User: A phenylalanine is the lone aromatic residue in a mostly helical site on my target, a bacterial anti-sigma factor antagonist. What does a nanobody need to bind there?

The target sequence is: MEIVTKKEKGAVVVLLNGKLDAGSSPELEKEIDKIAAEGEKHLILDLAQLSYISSAGLRVILAGSKKLKNKQGSLYVSALGSMVREVFEVSGFSSIIPIFPSSDEALKKIG

The starting nanobody is: QVQLVESGGGLVQPGRSLRLSCAASGYTISLAQTAWYRQAPGKQRELVASIIPFIGTSYADSVKGRFTISRDNGKNTVYLQMNSLKPEDTAVYYCNVANKRYWGQGTQVTVSS

Here is the predicted structure of the unmutated complex.
């Protein structure tokens, strides 16, 4: 899985490319921890290029959401493809994590 | 073919307990939201209890401390333990899996002296 991190005005956008599974989840966890430690409060996970998410991936996203909430921030999710959107909906995560059609829409709401 | 089969309903006196079960087939519940809803005569269906994977459980205020939702992923089954039952708990109880997507047929719970 490839991770691209871009600093924007008011938030950090993290783009994921590939599959978020047990093998790739530690890399995302480390990136989220780094961003939170740097004092960033708003993190957008751009999932446009994400083709698959496992239980390990869901746990990392949830842990990241909690970590940013503890620092008076938030984790947002954007650009869900149909398969990953299905996983978020059936799990009930869509009621807990803010979801936007695109990272640009999420940035507008933050900023 | 997804099927949810509820059991454990019945007629009981106030203060007694019931345990509802919902066995799922054709769908693996481990990563899905699971829930119990209920509908009393003349009322809208309401959420009673839910489990969101990795987050935990949630309860309607009217049942907190008396009802416990749980599940056994190995048996693909969700449960509702209902203690200290009151006449107000009288309703048809529905199992729900995958965030309102799949529903059981309902099981009647009647609490009356």
């Amino acid at each position: 899985m490839e991770i691209v991190t871009k600093k924007e005005k008011g938030a950090v956008v993290v783009l994921l490319n590939g599959k978020l599974d047990a093998g790739s989840s530690p890399e995302l966890e480390k990136e989220i921890d780094k961003i939170a430690a740097e004092g960033e409060k708003h993190l957008i996970l751009d999932l446009a290029q994400l083709s698959y998410i496992s239980s390990a991936g869901l746990r990392v996203i949830l842990a990241g959401s909690k970590k940013l909430k503890n620092k008076q921030g938030s984790l947002y999710v954007s650009a869900l493809g149909s398969m990953v959107r299905e996983v978020f909906e059936v799990s009930g995560f869509s009621s807990i994590i803010p979801i936007f059609p695109s990272s640009d829409e999420a940035l507008k709401k933050i900023g | 073919q997804v099927q949810l089969v509820e059991s454990g309903g019945g007629l009981v006196q106030p203060g007694r307990s019931l345990r509802l079960s919902c066995a799922a087939s054709g769908y693996t519940i481990s990563l899905a939201q699971t829930a119990w809803y209920r509908q009393a005569p003349g009322k809208q269906r309401e959420l009673v209890a839910s489990i969101i994977p990795f987050i935990g459980t949630s309860y309607a205020d009217s049942v907190k401390g008396r009802f416990t939702i749980s599940r056994d992923n190995g048996k693909n089954t969700v449960y509702l333990q209902m203690n200290s039952l009151k006449p107000e708990d009288t309703a048809v109880y529905y199992c729900n899996v995958a965030n309102k997507r799949y529903w059981g047929q309902g099981t009647q719970v009647t609490v009356s002296s």

Expert: Every structure and outcome here is computed, and none has been measured at the bench. Numbering runs sequentially along each chain, with no antibody scheme. Each mutant is compared with the working design, the best one so far.

User: Is the mutant with p.Pro53Tyr, p.Phe54Trp and p.Arg101Trp better, worse or the same for binding?

Expert: Far worse, by prediction, with no reliable placement on the target. In the starting CDR2, Pro53 grazes target Ser91 and Phe93, while Phe54 rests against target Ser55, Arg59 and Phe93. In CDR3, Arg101 forms salt bridges with target Glu86 and Glu89. Crowding and the lost charge could both matter, but the changes cannot be separated.

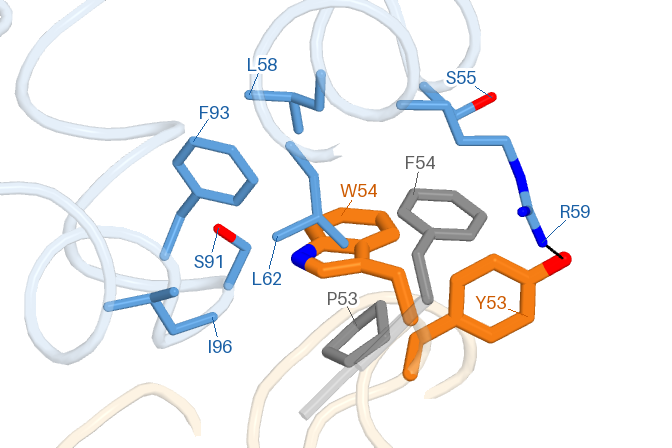
The changes p.Phe54Trp and p.Pro53Tyr, old side chains gray and new ones orange, with target residues including Ser55, Arg59 and Phe93 in blue. Throughout, dashed lines are the polar contacts of just the one model drawn; some don't hold up in repeat predictions, and the text doesn't count them.

User: Might p.Arg101Lys be expected to bind more poorly?

Expert: No, predicted binding is similar. Lysine keeps the salt bridge to target Glu86 and gives up the one to Glu89, which suggests that the latter is dispensable. The working design stays as it is.

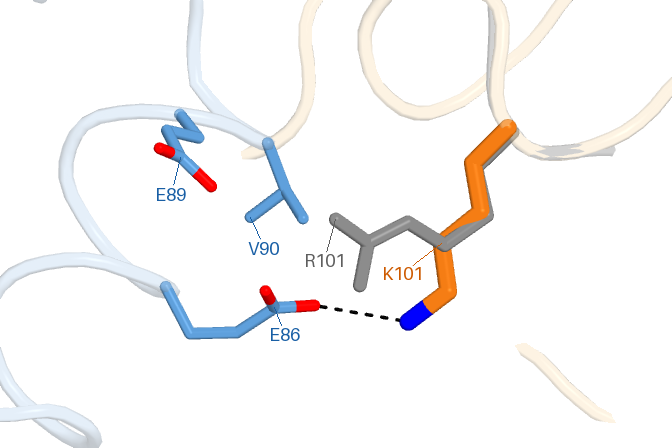
The change p.Arg101Lys beside target Glu86, Glu89 and Val90.

User: Do p.Tyr27Trp, p.Leu31Asp and p.Arg101Tyr together leave binding intact?

Expert: No, predicted binding is severely impaired, and the mutant has no dependable bound arrangement. Beforehand, CDR1's Tyr27 brushes target Val90 and its Leu31 lies against target Ser55. Adding a negative charge while removing binder Arg101 may suit the target's glutamates poorly, though no single change can be blamed.

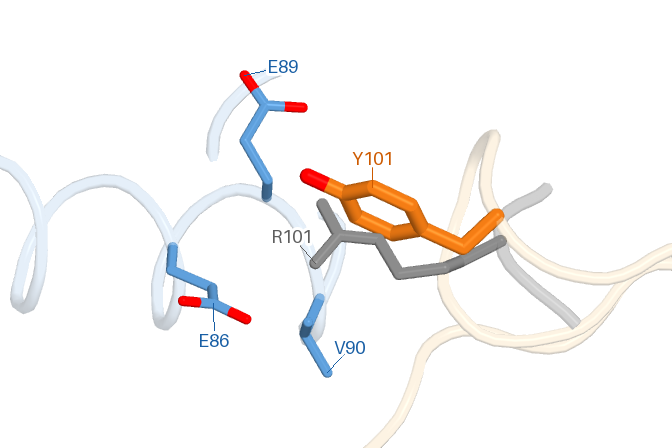
The change p.Arg101Tyr beside target Glu86, Glu89 and Val90.

User: Does binding survive p.Ile52Tyr intact?

Expert: No, it is predicted to weaken. Ile52 in CDR2 sits against target Phe93, whereas tyrosine meets Gly92 in the target's loop. A branched aliphatic side chain probably fits against that aromatic ring better than the longer phenol does.

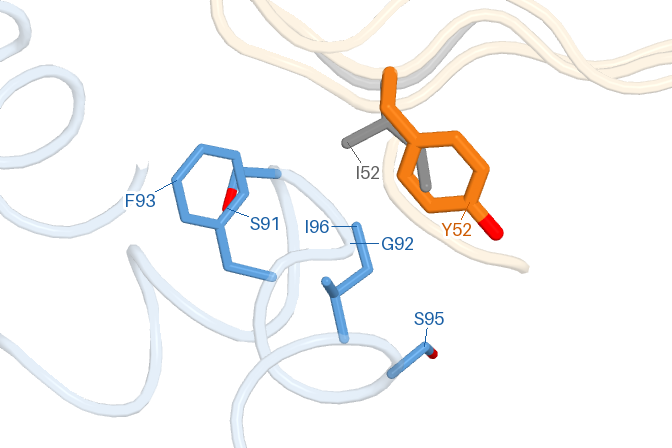
The change p.Ile52Tyr near target Gly92, Phe93 and Ile96.

User: Should I expect p.Ala98Val to boost binding?

Expert: No, expect a steep decline. Ala98 in CDR3 sits against target Val90, and with valine no convincing complex emerges. Valine adds little bulk, so the inference is that there is very little room here.

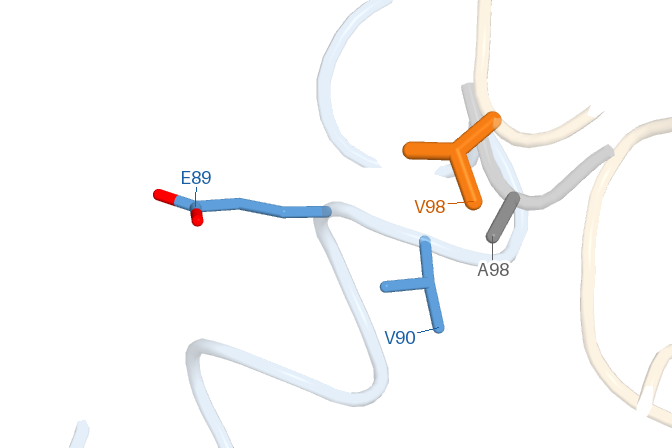
The change p.Ala98Val near target Glu89 and Val90.

User: Is p.Asn99Tyr better, worse or the same?

Expert: Worse, as modelled. Asn99 in CDR3 hydrogen-bonds to the backbone of target Glu89 and leans on target Val90. Tyrosine trades these for contact with target Gly92, which binder Gln33 then loses. The ring seems a poor substitute for a short amide that can reach the backbone.

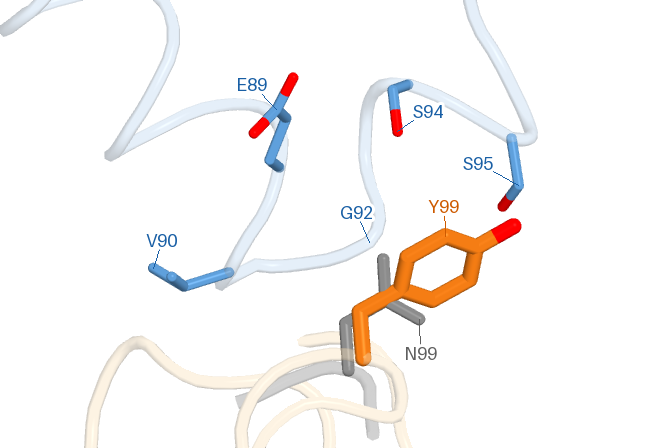
The change p.Asn99Tyr with target Glu89, Val90 and Gly92.

User: Might a mutant with p.Ile52Thr, p.Ile55Arg and p.Ala98Met bind more poorly?

Expert: Yes, much poorer binding is expected, and its position on the target is uncertain. The original residues all meet nonpolar partners: Ile52 meets target Phe93, Ile55 target Leu62 and Ile96, and Ala98 target Val90. Polarity in CDR2 or bulk in CDR3 could each be responsible.

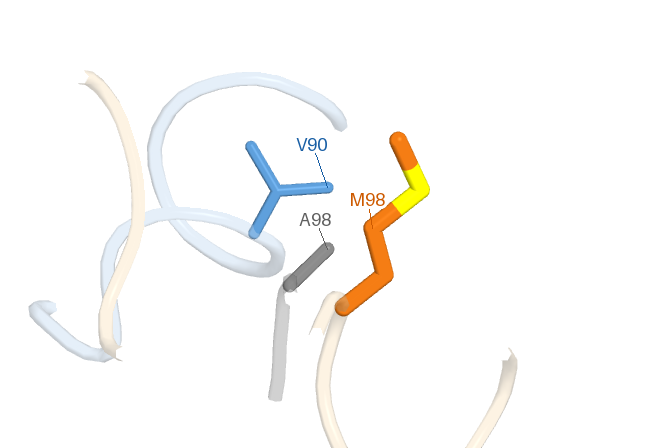
The change p.Ala98Met, overlaid on the working design's pose, beside target Val90.

User: Does p.Pro53Ile leave binding intact?

Expert: Yes, and predicted binding improves, so Ile53 joins the working design. Proline only skims target Ser91 and Phe93, and isoleucine only skims Phe93, so direct contact explains little. Binder Ile52 gains contact with target Gly92, however, hinting that CDR2 settles differently without proline's backbone constraint.

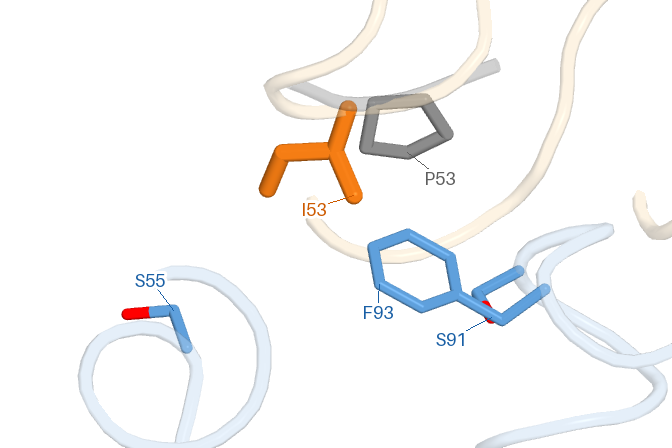
The change p.Pro53Ile near target Ser55, Ser91 and Phe93.

User: Does binding survive p.Ala32Val intact?

Expert: No, it weakens in the prediction. Ala32 in CDR1 lightly touches target Val90 and Ser91. Valine presses against Val90, while binder Phe54 loses contact with target Leu58. The added bulk may shift the nanobody, so a closer local contact need not help overall.

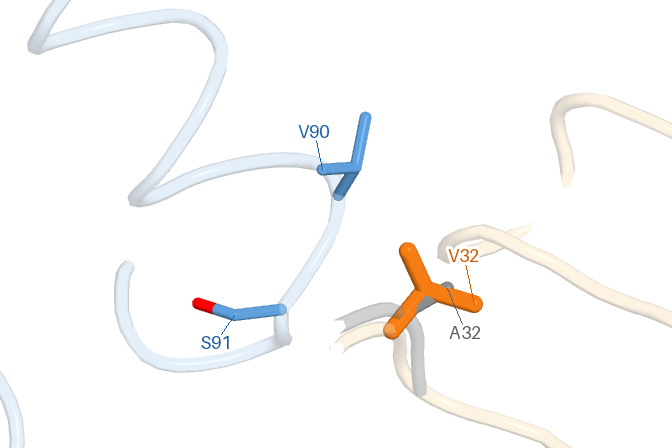
The change p.Ala32Val beside target Val90 and Ser91.

User: Should I expect a boost from p.Leu31Arg, p.Ile52Leu and p.Asn99Leu?

Expert: No, expect a large decline, with no trustworthy bound structure. In the working design, Leu31 meets target Ser55, Ile52 lies against target Gly92, Phe93 and Ile96, and Asn99 bonds to the backbone of target Glu89. Leucine's side chain cannot make that hydrogen bond, but the new charge at 31 and the altered branching at 52 may also contribute.

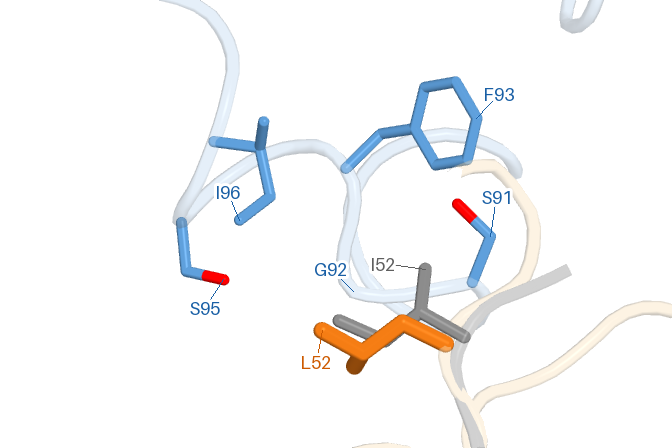
The change p.Ile52Leu, overlaid on the working design's pose, near target Gly92, Phe93 and Ile96.

User: How does p.Asn99Phe compare with the working design?

Expert: It is predicted to bind worse. Phenylalanine meets target Gly92 and Ser95 in place of Glu89 and Val90, and binder Gln33 moves from target Gly92 to Ser91. As with tyrosine, new ring contacts apparently fail to repay the lost hydrogen bond.

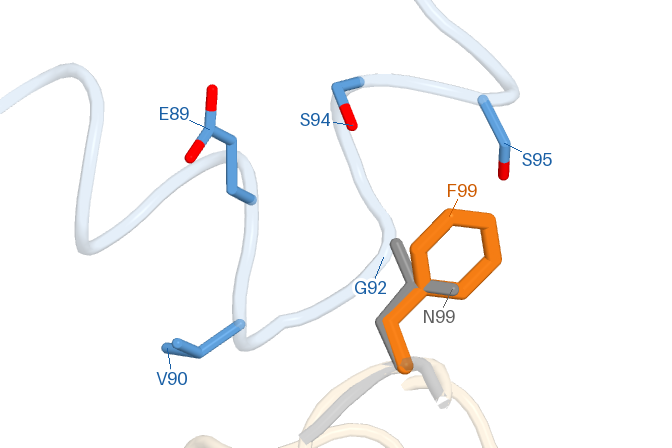
The change p.Asn99Phe with target Glu89, Val90, Gly92 and Ser95.

User: Might p.Ser30Asp, p.Ala98Gly and p.Arg101Lys together give poorer binding?

Expert: No, better binding is predicted, and all three enter the working design. Position 30 in CDR1 has no persistent target contact before or after. Gly98 only brushes target Glu89 and Val90, where alanine sat against Val90, and Lys101 bridges to target Glu86 but no longer Glu89. Binder Phe54 also loses target Leu58. These thinner contacts do not explain the gain. Glycine may relieve crowding, and lysine alone made little difference earlier, but no change can take individual credit.

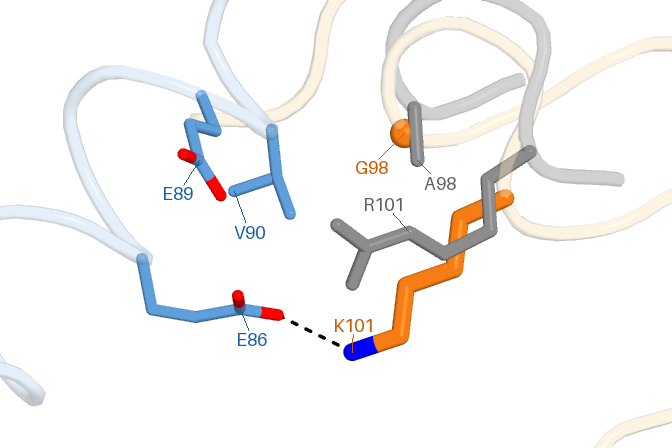
The changes p.Arg101Lys and p.Ala98Gly beside target Glu86, Glu89 and Val90.

User: Does p.Gln33His leave binding intact?

Expert: No, it impairs modelled binding. Gln33 in CDR1 makes a backbone-to-backbone hydrogen bond with target Val90 and lies against target Gly92. Histidine keeps both and adds target Ser91, so the contacts offer no clear reason. Perhaps flexible glutamine follows this loop more easily than a ring can.

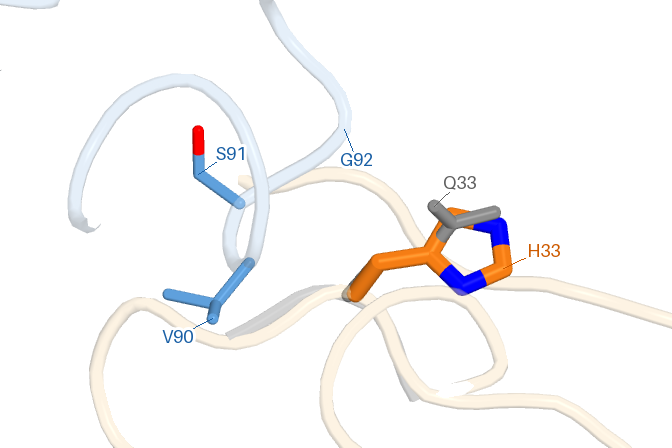
The change p.Gln33His against target Val90, Ser91 and Gly92.

User: Does binding survive p.Ile55Val intact?

Expert: Yes, and it is predicted to improve, so Val55 is carried forward. Isoleucine at this CDR2 position reaches target Leu62 and Ile96, while valine keeps only Leu62. The contacts alone do not account for the gain, though a shorter side chain that remains hydrophobic may fit this helical surface with less strain.

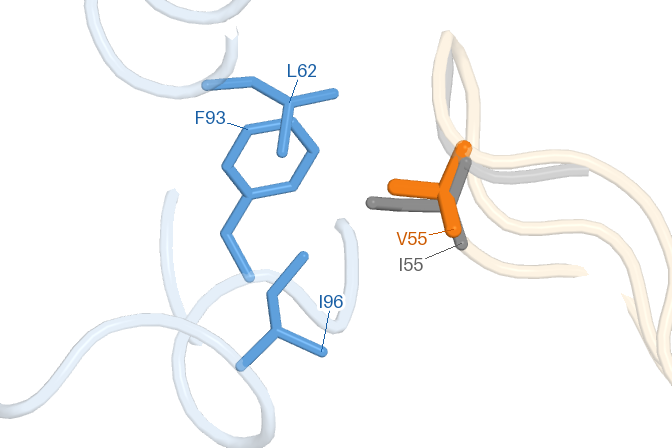
The change p.Ile55Val near target Leu62, Phe93 and Ile96.

User: Should I expect p.Gln33Tyr to boost binding?

Expert: No, expect a sharp decline. The backbone bond to target Val90 persists, but tyrosine meets target Ser91 instead of Gly92, and binder Ile52 loses Gly92 too. Together with histidine, this suggests that rings fit badly here, the larger one more so.

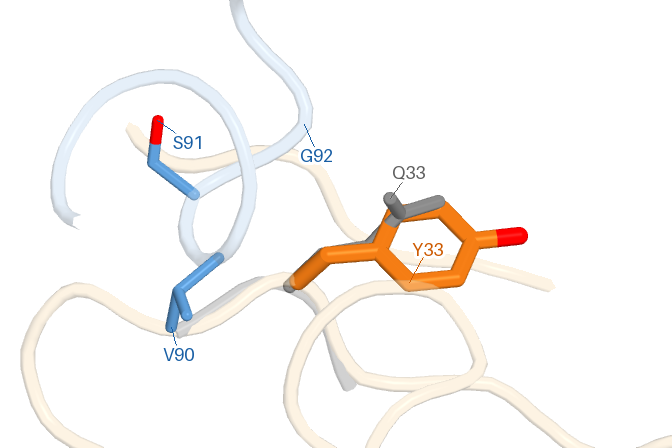
The change p.Gln33Tyr against target Val90, Ser91 and Gly92.

User: Is p.Leu31Trp better, worse or the same?

Expert: Worse, in the prediction. Leucine rests on target Ser55, whereas tryptophan lies against target Val87, Val90 and Ser91, and binder Asn99 loses its contact with Val90. The large indole may disturb the way CDR3 sits on that part of the target.

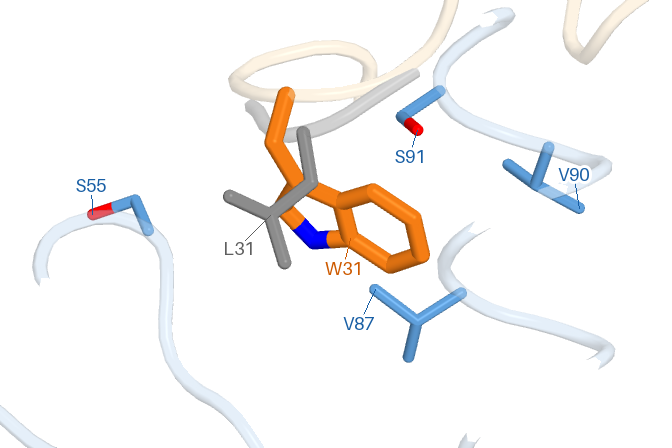
The change p.Leu31Trp among target Ser55, Val87, Val90 and Ser91.

User: Might p.Gly98Gln be expected to bind more poorly?

Expert: Yes, far poorer binding is expected, and the mutant cannot be placed with any certainty. Glycine just grazes target Glu89 and Val90. Glutamine probably needs space that is unavailable, in keeping with valine's result at this position.

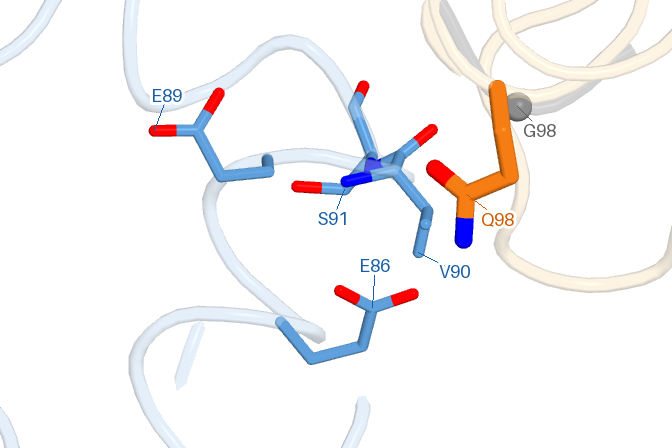
The change p.Gly98Gln, overlaid on the working design's pose, near target Glu86, Glu89, Val90 and Ser91.

User: Which design comes out best overall?

Expert: The one carrying p.Ser30Asp, p.Pro53Ile, p.Ile55Val, p.Ala98Gly and p.Arg101Lys. It is predicted to bind far better than the starting nanobody, and its interface is modelled with confidence.

Its sequence is: QVQLVESGGGLVQPGRSLRLSCAASGYTIDLAQTAWYRQAPGKQRELVASIIIFVGTSYADSVKGRFTISRDNGKNTVYLQMNSLKPEDTAVYYCNVGNKKYWGQGTQVTVSS

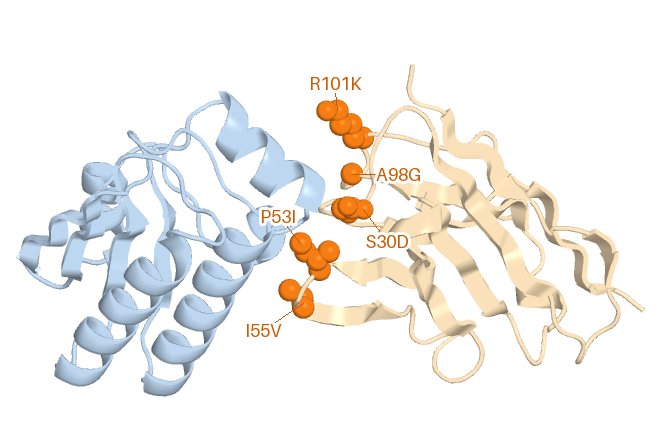
The whole final complex, with the target pale blue, the binder pale orange and the side chains that differ from the start as orange spheres.

User: What does this target want from a binder?

Expert: The predictions favor a close, uncrowded fit around the target's stretch from Glu89 to Phe93. Binder Gln33 bonds backbone to backbone with target Val90 and covers Gly92, while binder Asn99 bonds to the backbone of target Glu89 and rests on Val90. Both positions do best with their amide side chains.

Around them, the predictions favor hydrophobic binder residues: Leu31 against target Ser55, Ile52 against target Gly92 and Phe93, Phe54 against target Ser55 and Arg59, and a compact Val55 against target Leu62. Isoleucine is preferred to proline at binder position 53. At 101, either lysine or arginine supplies a positive partner for target Glu86.

They also favor keeping binder position 98 as small as glycine or alanine, and avoiding valine at 32 and aromatic rings at 31, 33, 52 and 99. Several of those larger side chains make new contacts, yet predicted binding still falls.